# Reading a modelled antibody interface on a long-chain fatty acid–CoA ligase

The target is the long-chain fatty acid–CoA ligase from Halobacteriales, possibly just one domain of it: MMNVGGENVYPAEVESLLSAHPSVRDVCVISLPHSIKGAAPVALVIADETSEEEIKQFALNNGPAYAHPRRVLFVPTLPLSGTGKIDRLAAKDIALQHFPDPL

The starting binder is an antibody Fv, heavy chain (HC) and light chain (LC), each numbered straight along its sequence: VH: EVQLVESGGGLIQPGGSLRLSCAASGLTISSYAMHWVRQAPGKGLEWVSVLFANGITFYADSVKGRFTISRNNSKNTLYLQMNSLRAEDTAIYYCARLYELGLDSWGQGTLVTVSS VL: DIQMTQSPSSVSASVGDRVTITCRASQGIDDFLAWYQQKPGKAPQLLIYAADNLESGVPPRFSGSGSGTDFTLTITSLQPEDFASYYCQQLFDIENHTFGGGTKVEIK

This is the structural model for those sequences.
Amino acid sequence: MMNVGGENVYPAEVESLLSAHPSVRDVCVISLPHSIKGAAPVALVIADETSEEEIKQFALNNGPAYAHPRRVLFVPTLPLSGTGKIDRLAAKDIALQHFPDPL
Amino acid sequence: EVQLVESGGGLIQPGGSLRLSCAASGLTISSYAMHWVRQAPGKGLEWVSVLFANGITFYADSVKGRFTISRNNSKNTLYLQMNSLRAEDTAIYYCARLYELGLDSWGQGTLVTVSS
Amino acid sequence: DIQMTQSPSSVSASVGDRVTITCRASQGIDDFLAWYQQKPGKAPQLLIYAADNLESGVPPRFSGSGSGTDFTLTITSLQPEDFASYYCQQLFDIENHTFGGGTKVEIK
Repeated sequence: MMNVGGENVYPAEVESLLSAHPSVRDVCVISLPHSIKGAAPVALVIADETSEEEIKQFALNNGPAYAHPRRVLFVPTLPLSGTGKIDRLAAKDIALQHFPDPL
Repeated sequence: EVQLVESGGGLIQPGGSLRLSCAASGLTISSYAMHWVRQAPGKGLEWVSVLFANGITFYADSVKGRFTISRNNSKNTLYLQMNSLRAEDTAIYYCARLYELGLDSWGQGTLVTVSS
Repeated sequence: DIQMTQSPSSVSASVGDRVTITCRASQGIDDFLAWYQQKPGKAPQLLIYAADNLESGVPPRFSGSGSGTDFTLTITSLQPEDFASYYCQQLFDIENHTFGGGTKVEIK
């Protein structure tokens, strides 16, 4: 759970929304720091041909604006833990490497 | 090249019904959140309704239970069914598309007049 | 419902003046605010989205700022074609995307 502008945003709900996009094969949503909101959603996405703008727009067209990912990072694979589940800490580290400053 | 064209407005008595249409070209309406916005003569803009791409709808309290937003994807057309019309529903009705965080494309509007 | 209060309701200004219009939300709406221009007899046109992003084709004399509850639209050098009404809209509340009451800008 992250708080975006006073609303609670659950990563699993954003992941469910984005998974409905026809080009999205897999997705992991994490929070990154935002200078004003405290936190904002960021999506790591395995997808066929699409764009960050198209994924963000899909979220805006299918749900509340505060739940849309502020950034989308396309990845060839998602990091997995030793149990084969998505490693959210590793996903956050990958996102911070690409977006080191607050959003 | 996005175009939205409203039609179906006219003069109707209180308690009557009208169905507005918004024909779209240059965009696929089923891919976007589509809105109706109205403007009474000499007044400001009033949000009326939204139909999200996934089919979820919301309505302003002033029209809830009387108006129904819908679409026909094969005709690429958005609709507003307006029932139990009242004098305060008199307005120009616009359809608009949500793109990014704004209504970036608007039709020219269709006038609905509700009077005795 | 989130209420959007615009001020002033009208302003008279000369060509070249700086004009500032404010919009205040009754609760925090983050940066989910848009600004529109409407000329008489025409449909509205988007000027600013997400509080401070200029829509394509909008002259750079227009700018938006703010987040949370207090937002500003600024025209840095008013032109004759800027005679119009201006509206803010919040897009934070998925259930009710309310507009402000509008500001009429009149050129002296």

Every call on binding below rests on a computed score for the interface, and the structures are modelled too, so nothing here has been measured.

## Heavy-chain loops over Q57, L60 and N61

Step 1 is HC Y32L with HC L98F. Introduced into this binder, the pair is a predicted improvement for binding, so it becomes the template, the best design so far that each later step is compared with. In the first loop, Y32 rests against the target's N61, and L32 only grazes it. In the third loop, residue 98 keeps its backbone H-bond to target Q57, and F98 also covers L60. An aromatic ring suits a greasy leucine, which may be what helps, but the swaps arrive together and can't be separated.

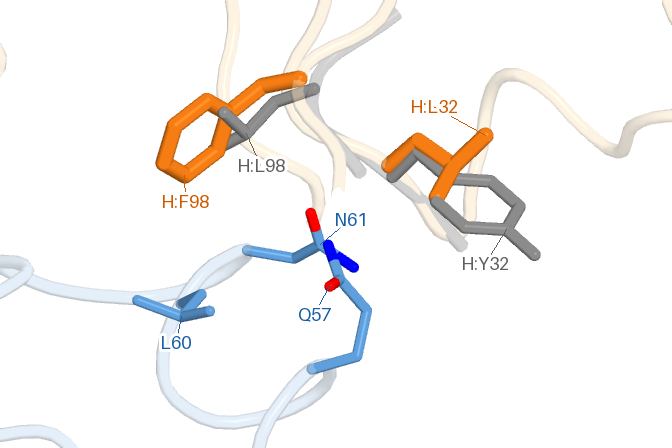
HC Y32L and HC L98F beside target Q57, L60 and N61, with the old side chains gray, the new ones orange and the target blue. These views use one predicted model apiece and draw its polar contacts as dashes; the discussion ignores those that don't recur across predictions.

Step 2 is HC F52Q with HC F98T. Were the binder to take on both, the predicted result would be a large loss of binding, and the template stays. F52, in the second loop, sits against target N61, while F98 covers L60. With Q52 and T98 the model can't settle on a placement for either residue. Two aromatic side chains give way to polar ones, a likely reason for the drop, though the split between them is unknown.

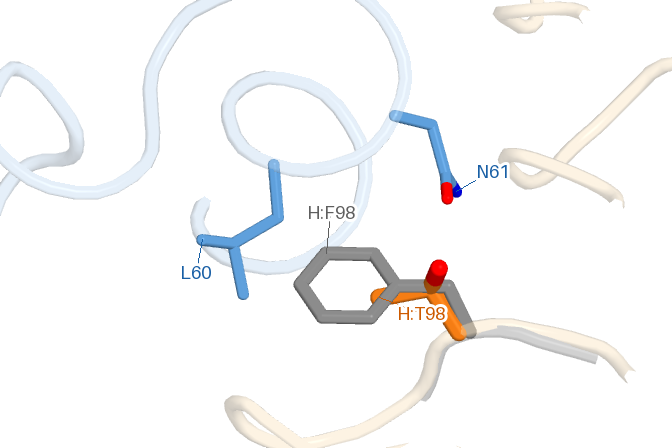
HC F98T laid onto the earlier design's pose, near target L60 and N61.

Step 3 is HC L32S with LC I94S. With both in place, the binder is predicted to outbind the template by a wide margin, and both are carried forward. S32 still only grazes target N61, as L32 did. In the light chain's third loop, I94 touches G63 and P64, and S94 keeps just P64. LC D30 also loses its salt bridge with target K37. None of this explains a gain, so the cause stays open.

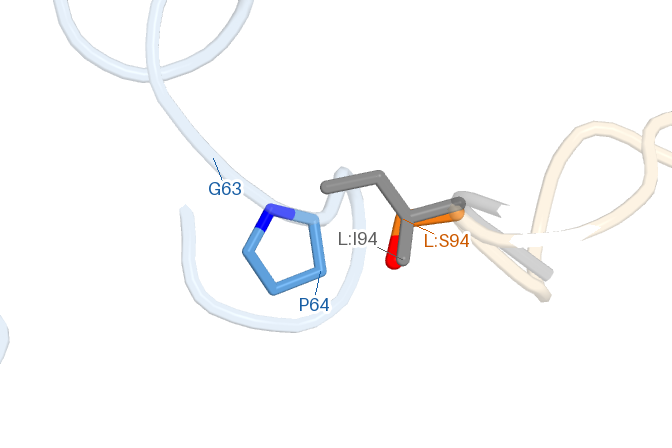
LC I94S beside target G63 and P64.

## Light-chain loop 1 by R70, heavy-chain loop 3 by L60

Step 4 is LC D30Y with LC E95T. Predicted affinity for the target, with the template as reference, decreases, so neither swap is kept. In the template, D30 in the first loop forms a salt bridge with target R70. Y30 instead lies against V4, G5 and K37, and its side chain H-bonds to the backbone of G5. Residue 95 has no steady contact before or after. Giving up the charge pairing with R70 is a plausible cost.

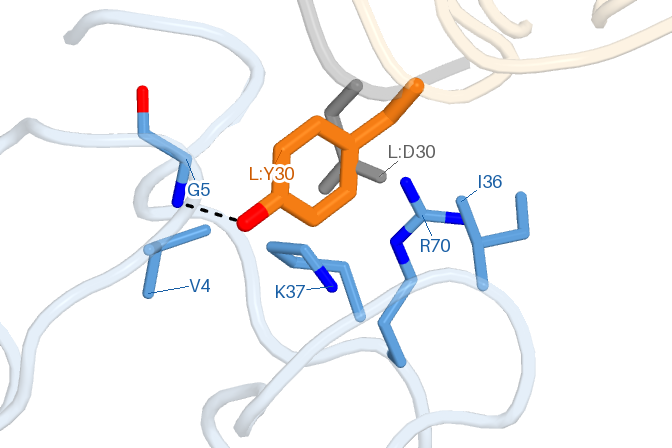
LC D30Y among target V4, G5, I36, K37 and R70.

Step 5 is HC F98M with HC L101S. Introduced into this binder, the pair is a large predicted setback for binding, and the template stands. F98 covers target L60, and its neighbor L101 reaches L60 and H68. Neither M98 nor S101 gets a placement the model trusts. Serine is small and polar, a poor replacement for leucine here, while methionine stays greasy but lacks the ring. Which matters more can't be told.

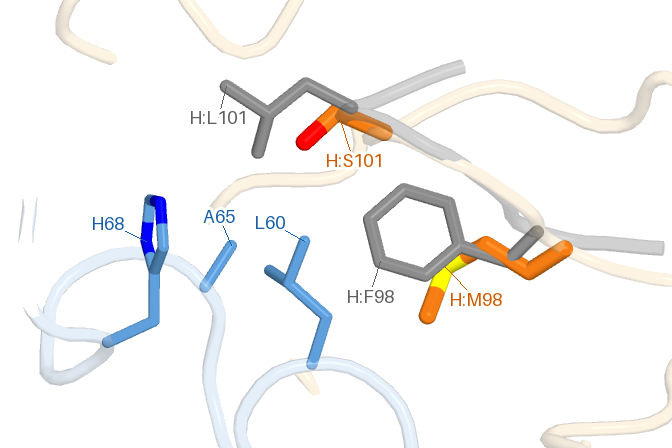
HC F98M and HC L101S near target L60, A65 and H68.

Step 6 is HC F98H alone. Were the binder to take it on, the predicted result would be a large loss of binding, so F98 remains. H98 keeps the backbone H-bond to target Q57 but loses the contact with L60. Nearby, HC Y99 drops an H-bond to E53, HC E100 no longer sits close to the like-charged E53, and HC L101 lets go of H68. With a single swap, the result belongs to position 98. Histidine has a ring, but a more polar one, which probably suits L60 less well.

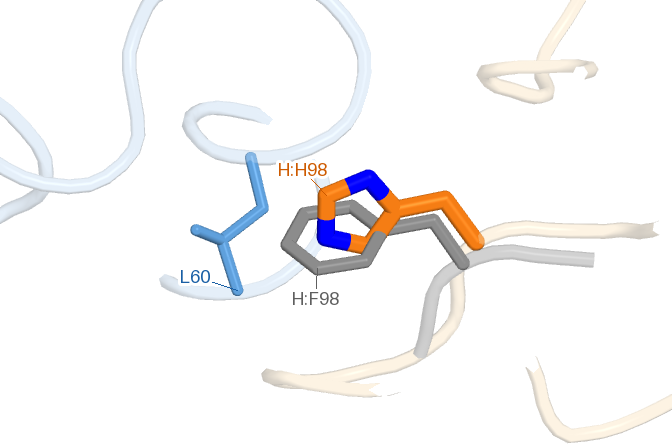
HC F98H beside target L60.

Step 7 is HC L101F with LC D31E. With both in place, the binder is predicted to underperform the template badly, and neither is kept. L101 touches target L60 and H68, and D31 pairs its charge with R70. The model places neither F101 nor E31 with confidence. Both are bigger than what they replace, so a poor fit is a fair guess, even though greasiness and charge are preserved.

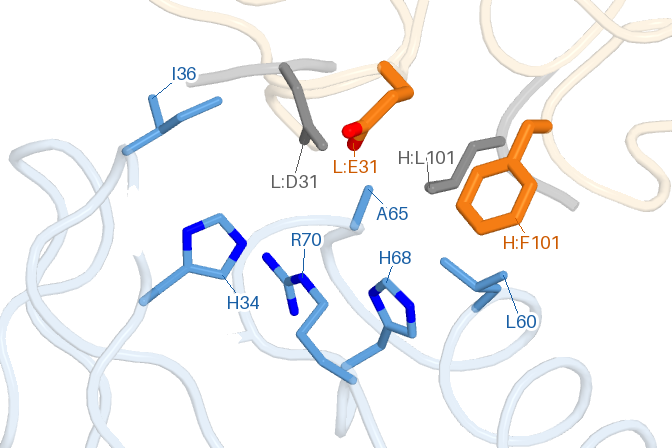
HC L101F and LC D31E near target H34, I36, L60, A65, H68 and R70.

## Light-chain loops around G5, E7 and Y66

Step 8 is HC S32Y with LC F92G. Predicted affinity, with the template as reference, decreases sharply, and the template holds. Y32 now rests against target N61, where S32 only grazes it. In the light chain's third loop, F92 lies across G5, E7 and Y66, while G92 has just a faint touch on Y66. LC D30 regains a salt bridge with K37, but HC Y99 loses its H-bond to E53 and HC L101 its contact with H68. Glycine has no side chain to cover this surface, which likely hurts, although S32Y isn't tested separately.

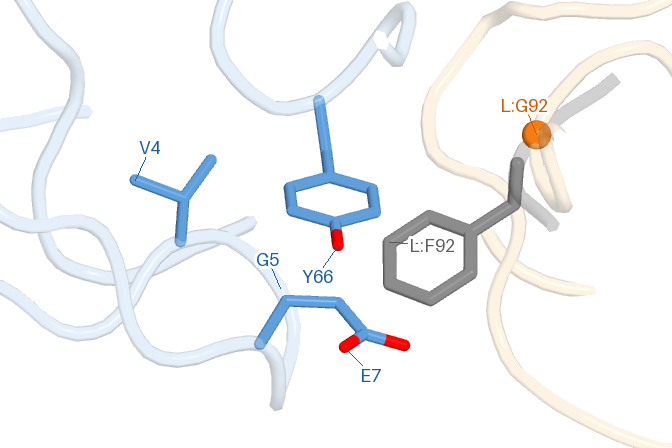
LC F92G near target V4, G5, E7 and Y66.

Step 9 is LC G28A with LC D30Y. Introduced into this binder, the pair is a predicted setback for binding, and neither is carried forward. G28 only brushes target G5, and A28 has no steady contact. Y30 H-bonds through its side chain to the backbone of G5 and lies against G5, I36 and K37, but D30's salt bridge with R70 is gone. LC S67 gains contact with I36, while LC F32 loses H68 and LC F92 loses G5. The lost charge pairing is again a reasonable suspect.

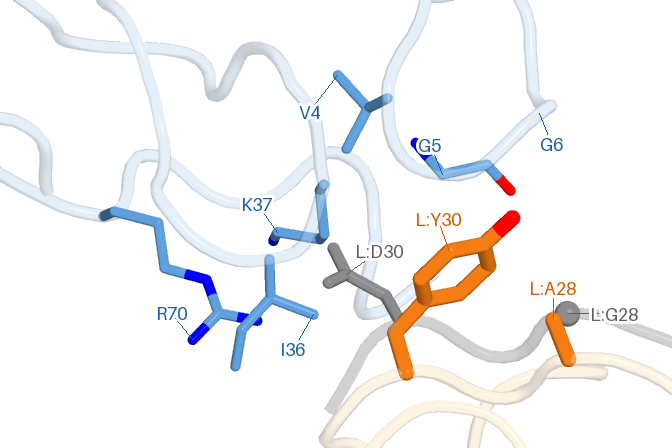
LC G28A and LC D30Y near target V4, G5, G6, I36, K37 and R70.

Step 10 is HC F98V with HC L101Y. Were the binder to take on both, the predicted result would be a large loss of binding, so the template is unchanged. F98 and L101 both cover target L60, with L101 also reaching H68. The model finds no reliable placement for V98 or Y101. Valine is smaller than phenylalanine and has no ring, while tyrosine is bulkier and more polar than leucine, so either could upset this patch.

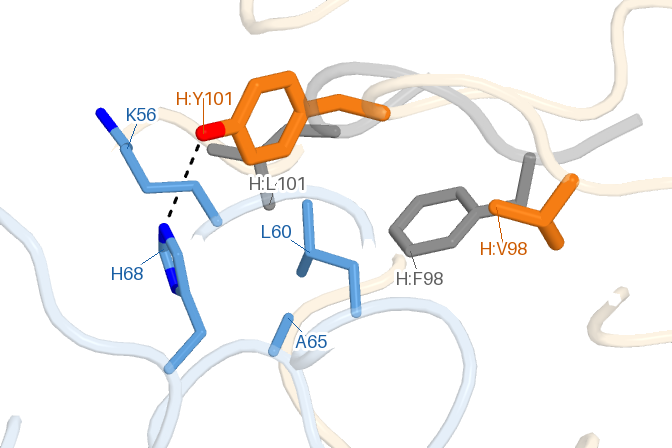
HC F98V and HC L101Y near target K56, L60, A65 and H68.

Step 11 is HC F98L with LC F92R. With both in place, the binder is predicted to underperform the template, and both are dropped. L98 keeps the backbone H-bond to target Q57 but not the contact with L60. R92 forms a salt bridge with E7, as opposite charges should, yet gives up G5 and Y66. LC F32 also loses H68. The new charge pair apparently doesn't repay the lost aromatic contacts.

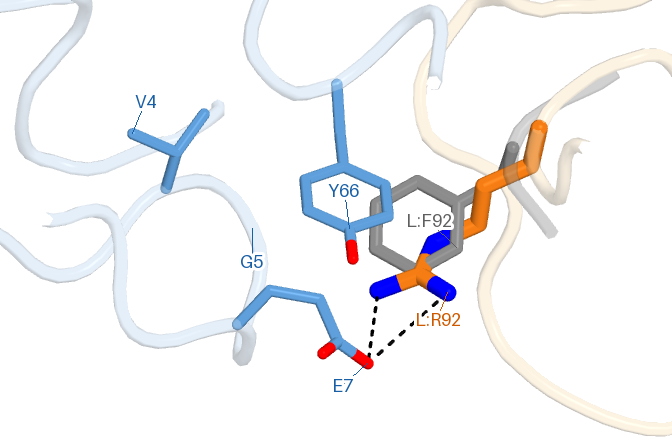
LC F92R near target V4, G5, E7 and Y66.

## Light-chain loop 3 by P64, heavy-chain loop 2 by N62

Step 12 is LC E95T with LC H97Q. Predicted affinity, with the template as reference, increases, and both swaps join the template. E95 has no steady contact, whereas T95 rests on target P64. Residue 97 touches nothing steadily either way. Around them, LC F92 gains a backbone-to-backbone H-bond with Y66, LC D93 lies against Y66, and the side chain of LC S94 H-bonds to the backbone of A65. On the heavy chain, A33 loses its backbone H-bond to N61, Y99 loses its H-bond to E53, and E100 moves away from E53. A small, uncharged threonine may simply sit better by proline, but H97Q can't be ruled out as a contributor.

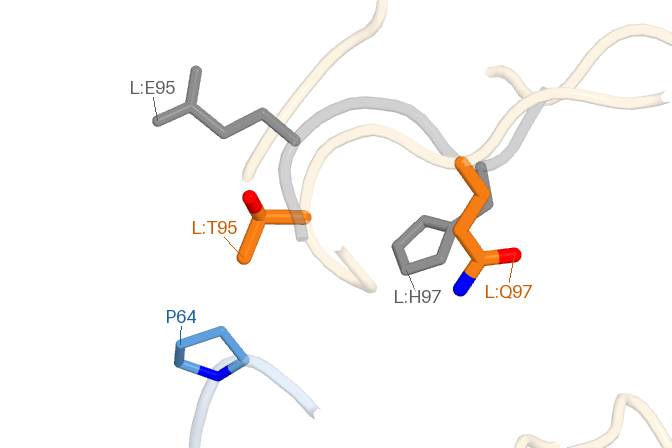
LC E95T and LC H97Q near target P64.

Step 13 is HC N54V with LC L91F. Introduced into this binder, the pair is a large predicted setback for binding, and the template stays. N54, in the second loop, holds target N62 by a backbone H-bond, a side-chain H-bond to N62's backbone, and direct contact. V54 keeps only the first. F91 settles on A65, and LC D30 and S94 pick up K37 and P64, but LC F92 loses V4 and its backbone H-bond to Y66, and LC D93 leaves Y66. Valine's side chain can't H-bond, a likely part of the cost.

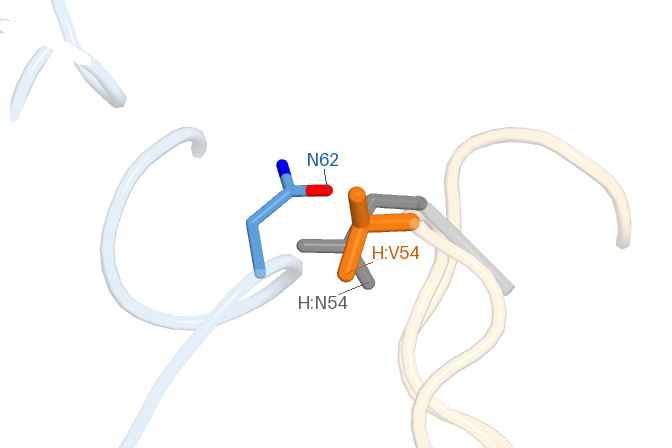
HC N54V beside target N62.

Step 14 is HC F52Y with HC L101F. Were the binder to take on both, the predicted result would be a large loss of binding, so both are left out. F52 now lies against target N61, N62 and G63, and L101 against L60. The model can't place Y52 or F101 reliably. Each newcomer is larger, and tyrosine adds a polar hydroxyl, so crowding is possible but unproven.

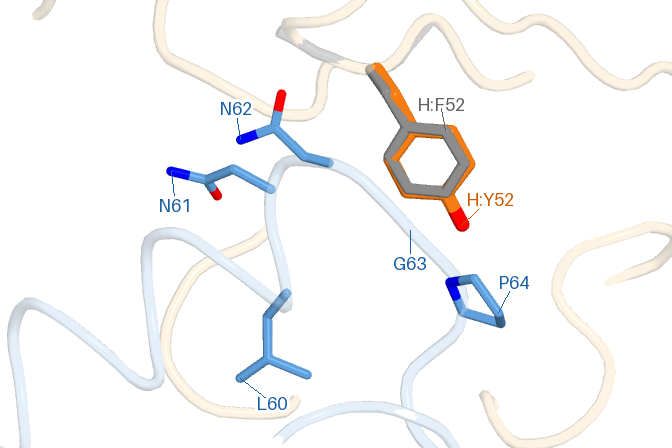
HC F52Y near target L60, N61, N62, G63 and P64.

Step 15 is HC F52Q with LC D31N. With both in place, the binder is predicted to fall far short of the template, which stands. F52 has the same three neighbors as before, and D31 pairs with target R70. Neither Q52 nor N31 gets a trustworthy placement. Glutamine lacks the ring and asparagine lacks the charge, so both contacts are plausibly weakened.

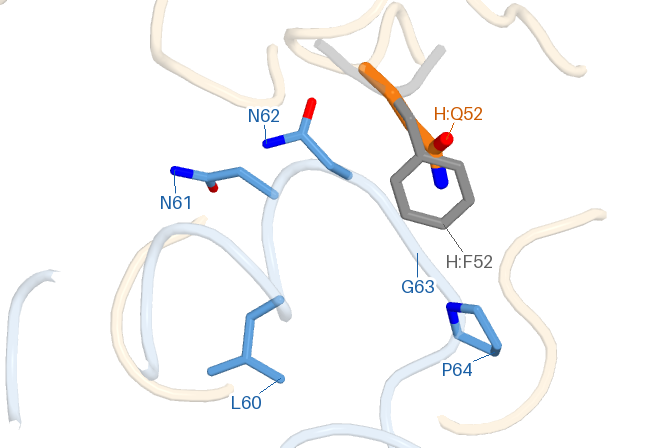
HC F52Q near target L60, N61, N62, G63 and P64.

## Light-chain loop 1 by G5, heavy-chain loop 2 by N62

Step 16 is LC D30Y alone. Predicted affinity, with the template as reference, increases, and Y30 is carried forward. In this template D30 only skims target V4, H34 and R70, with no salt bridge left to lose. Y30 lies against V4, G5 and H34, and its side chain H-bonds to the backbones of G5 and A39. A large aromatic side chain with a hydroxyl plausibly does more here than a loosely held aspartate.

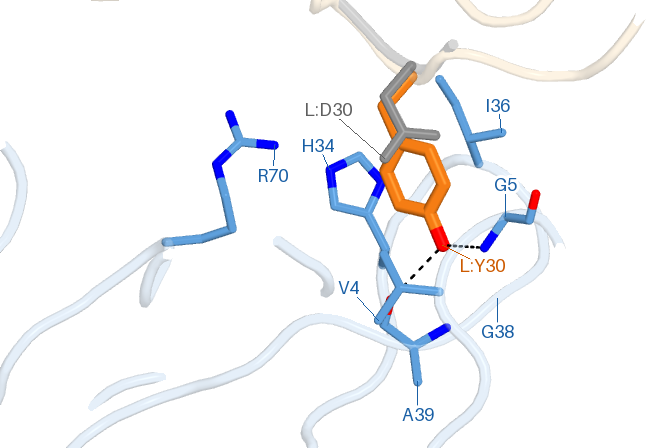
LC D30Y near target V4, G5, H34, I36, G38, A39 and R70.

Step 17 is HC N54S with LC D93M. Introduced into this binder, the pair is a large predicted setback for binding, and neither is kept. S54 retains every contact N54 makes with target N62. D93 sits near the like-charged E7 and against Y66, while M93 touches only E7. LC S67 loses I36, S94 its H-bond to the backbone of A65, and T95 its contact with P64. The visible losses are on the light chain, but they don't settle which swap is to blame.

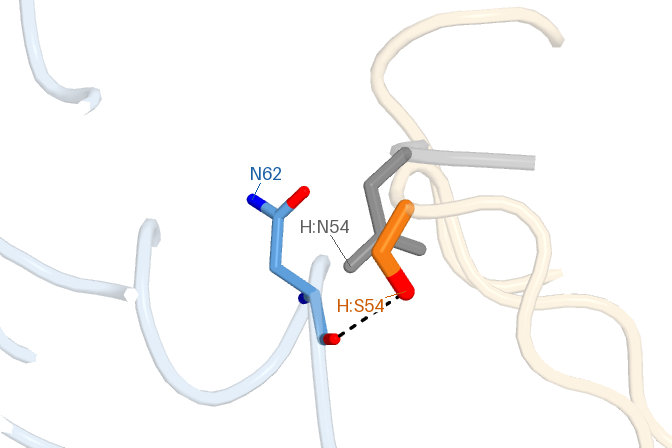
HC N54S beside target N62.

The best design overall is the one from step 16, predicted to bind far better than the start: VH: EVQLVESGGGLIQPGGSLRLSCAASGLTISSSAMHWVRQAPGKGLEWVSVLFANGITFYADSVKGRFTISRNNSKNTLYLQMNSLRAEDTAIYYCARFYELGLDSWGQGTLVTVSS VL: DIQMTQSPSSVSASVGDRVTITCRASQGIYDFLAWYQQKPGKAPQLLIYAADNLESGVPPRFSGSGSGTDFTLTITSLQPEDFASYYCQQLFDSTNQTFGGGTKVEIK

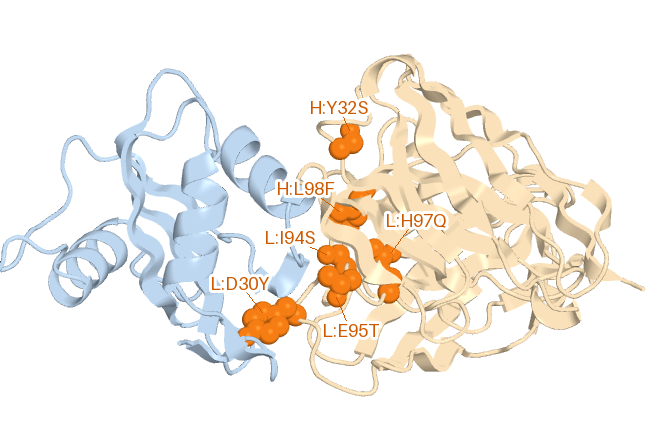
The whole final complex, with the target pale blue, the binder pale orange, and side chains that differ from the start shown as orange spheres.

## What this target wants from a binder

The predictions favor an aromatic, greasy heavy-chain patch over L60 and the N61–G63 stretch. Phenylalanine at HC 98 is the best supported: histidine fails there alone, and threonine, methionine, valine and leucine fail in company. Keep leucine at HC 101 and phenylalanine at HC 52, since polar and bulkier swaps all lose, though always with a partner. Asparagine at HC 54 is the safe choice by N62, with the same caveat.

On the light chain, F92 should stay as an aromatic cover for G5, E7 and Y66, as neither glycine nor a charge-pairing arginine replaces it in the pairs tried. D31 looks worth keeping for its salt bridge with R70, where both a longer acid and a neutral stand-in lose in pairs. Position 30 depends on context: tyrosine wins alone once aspartate has no salt bridge, but loses in pairs while that bridge exists. Small, polar S94 and T95 are favored beside A65 and P64, though each arrived with another swap.

Avoid trading the central rings for polar or smaller side chains, adding bulk at HC 101, or counting a new contact as a gain without checking what its neighbors lose.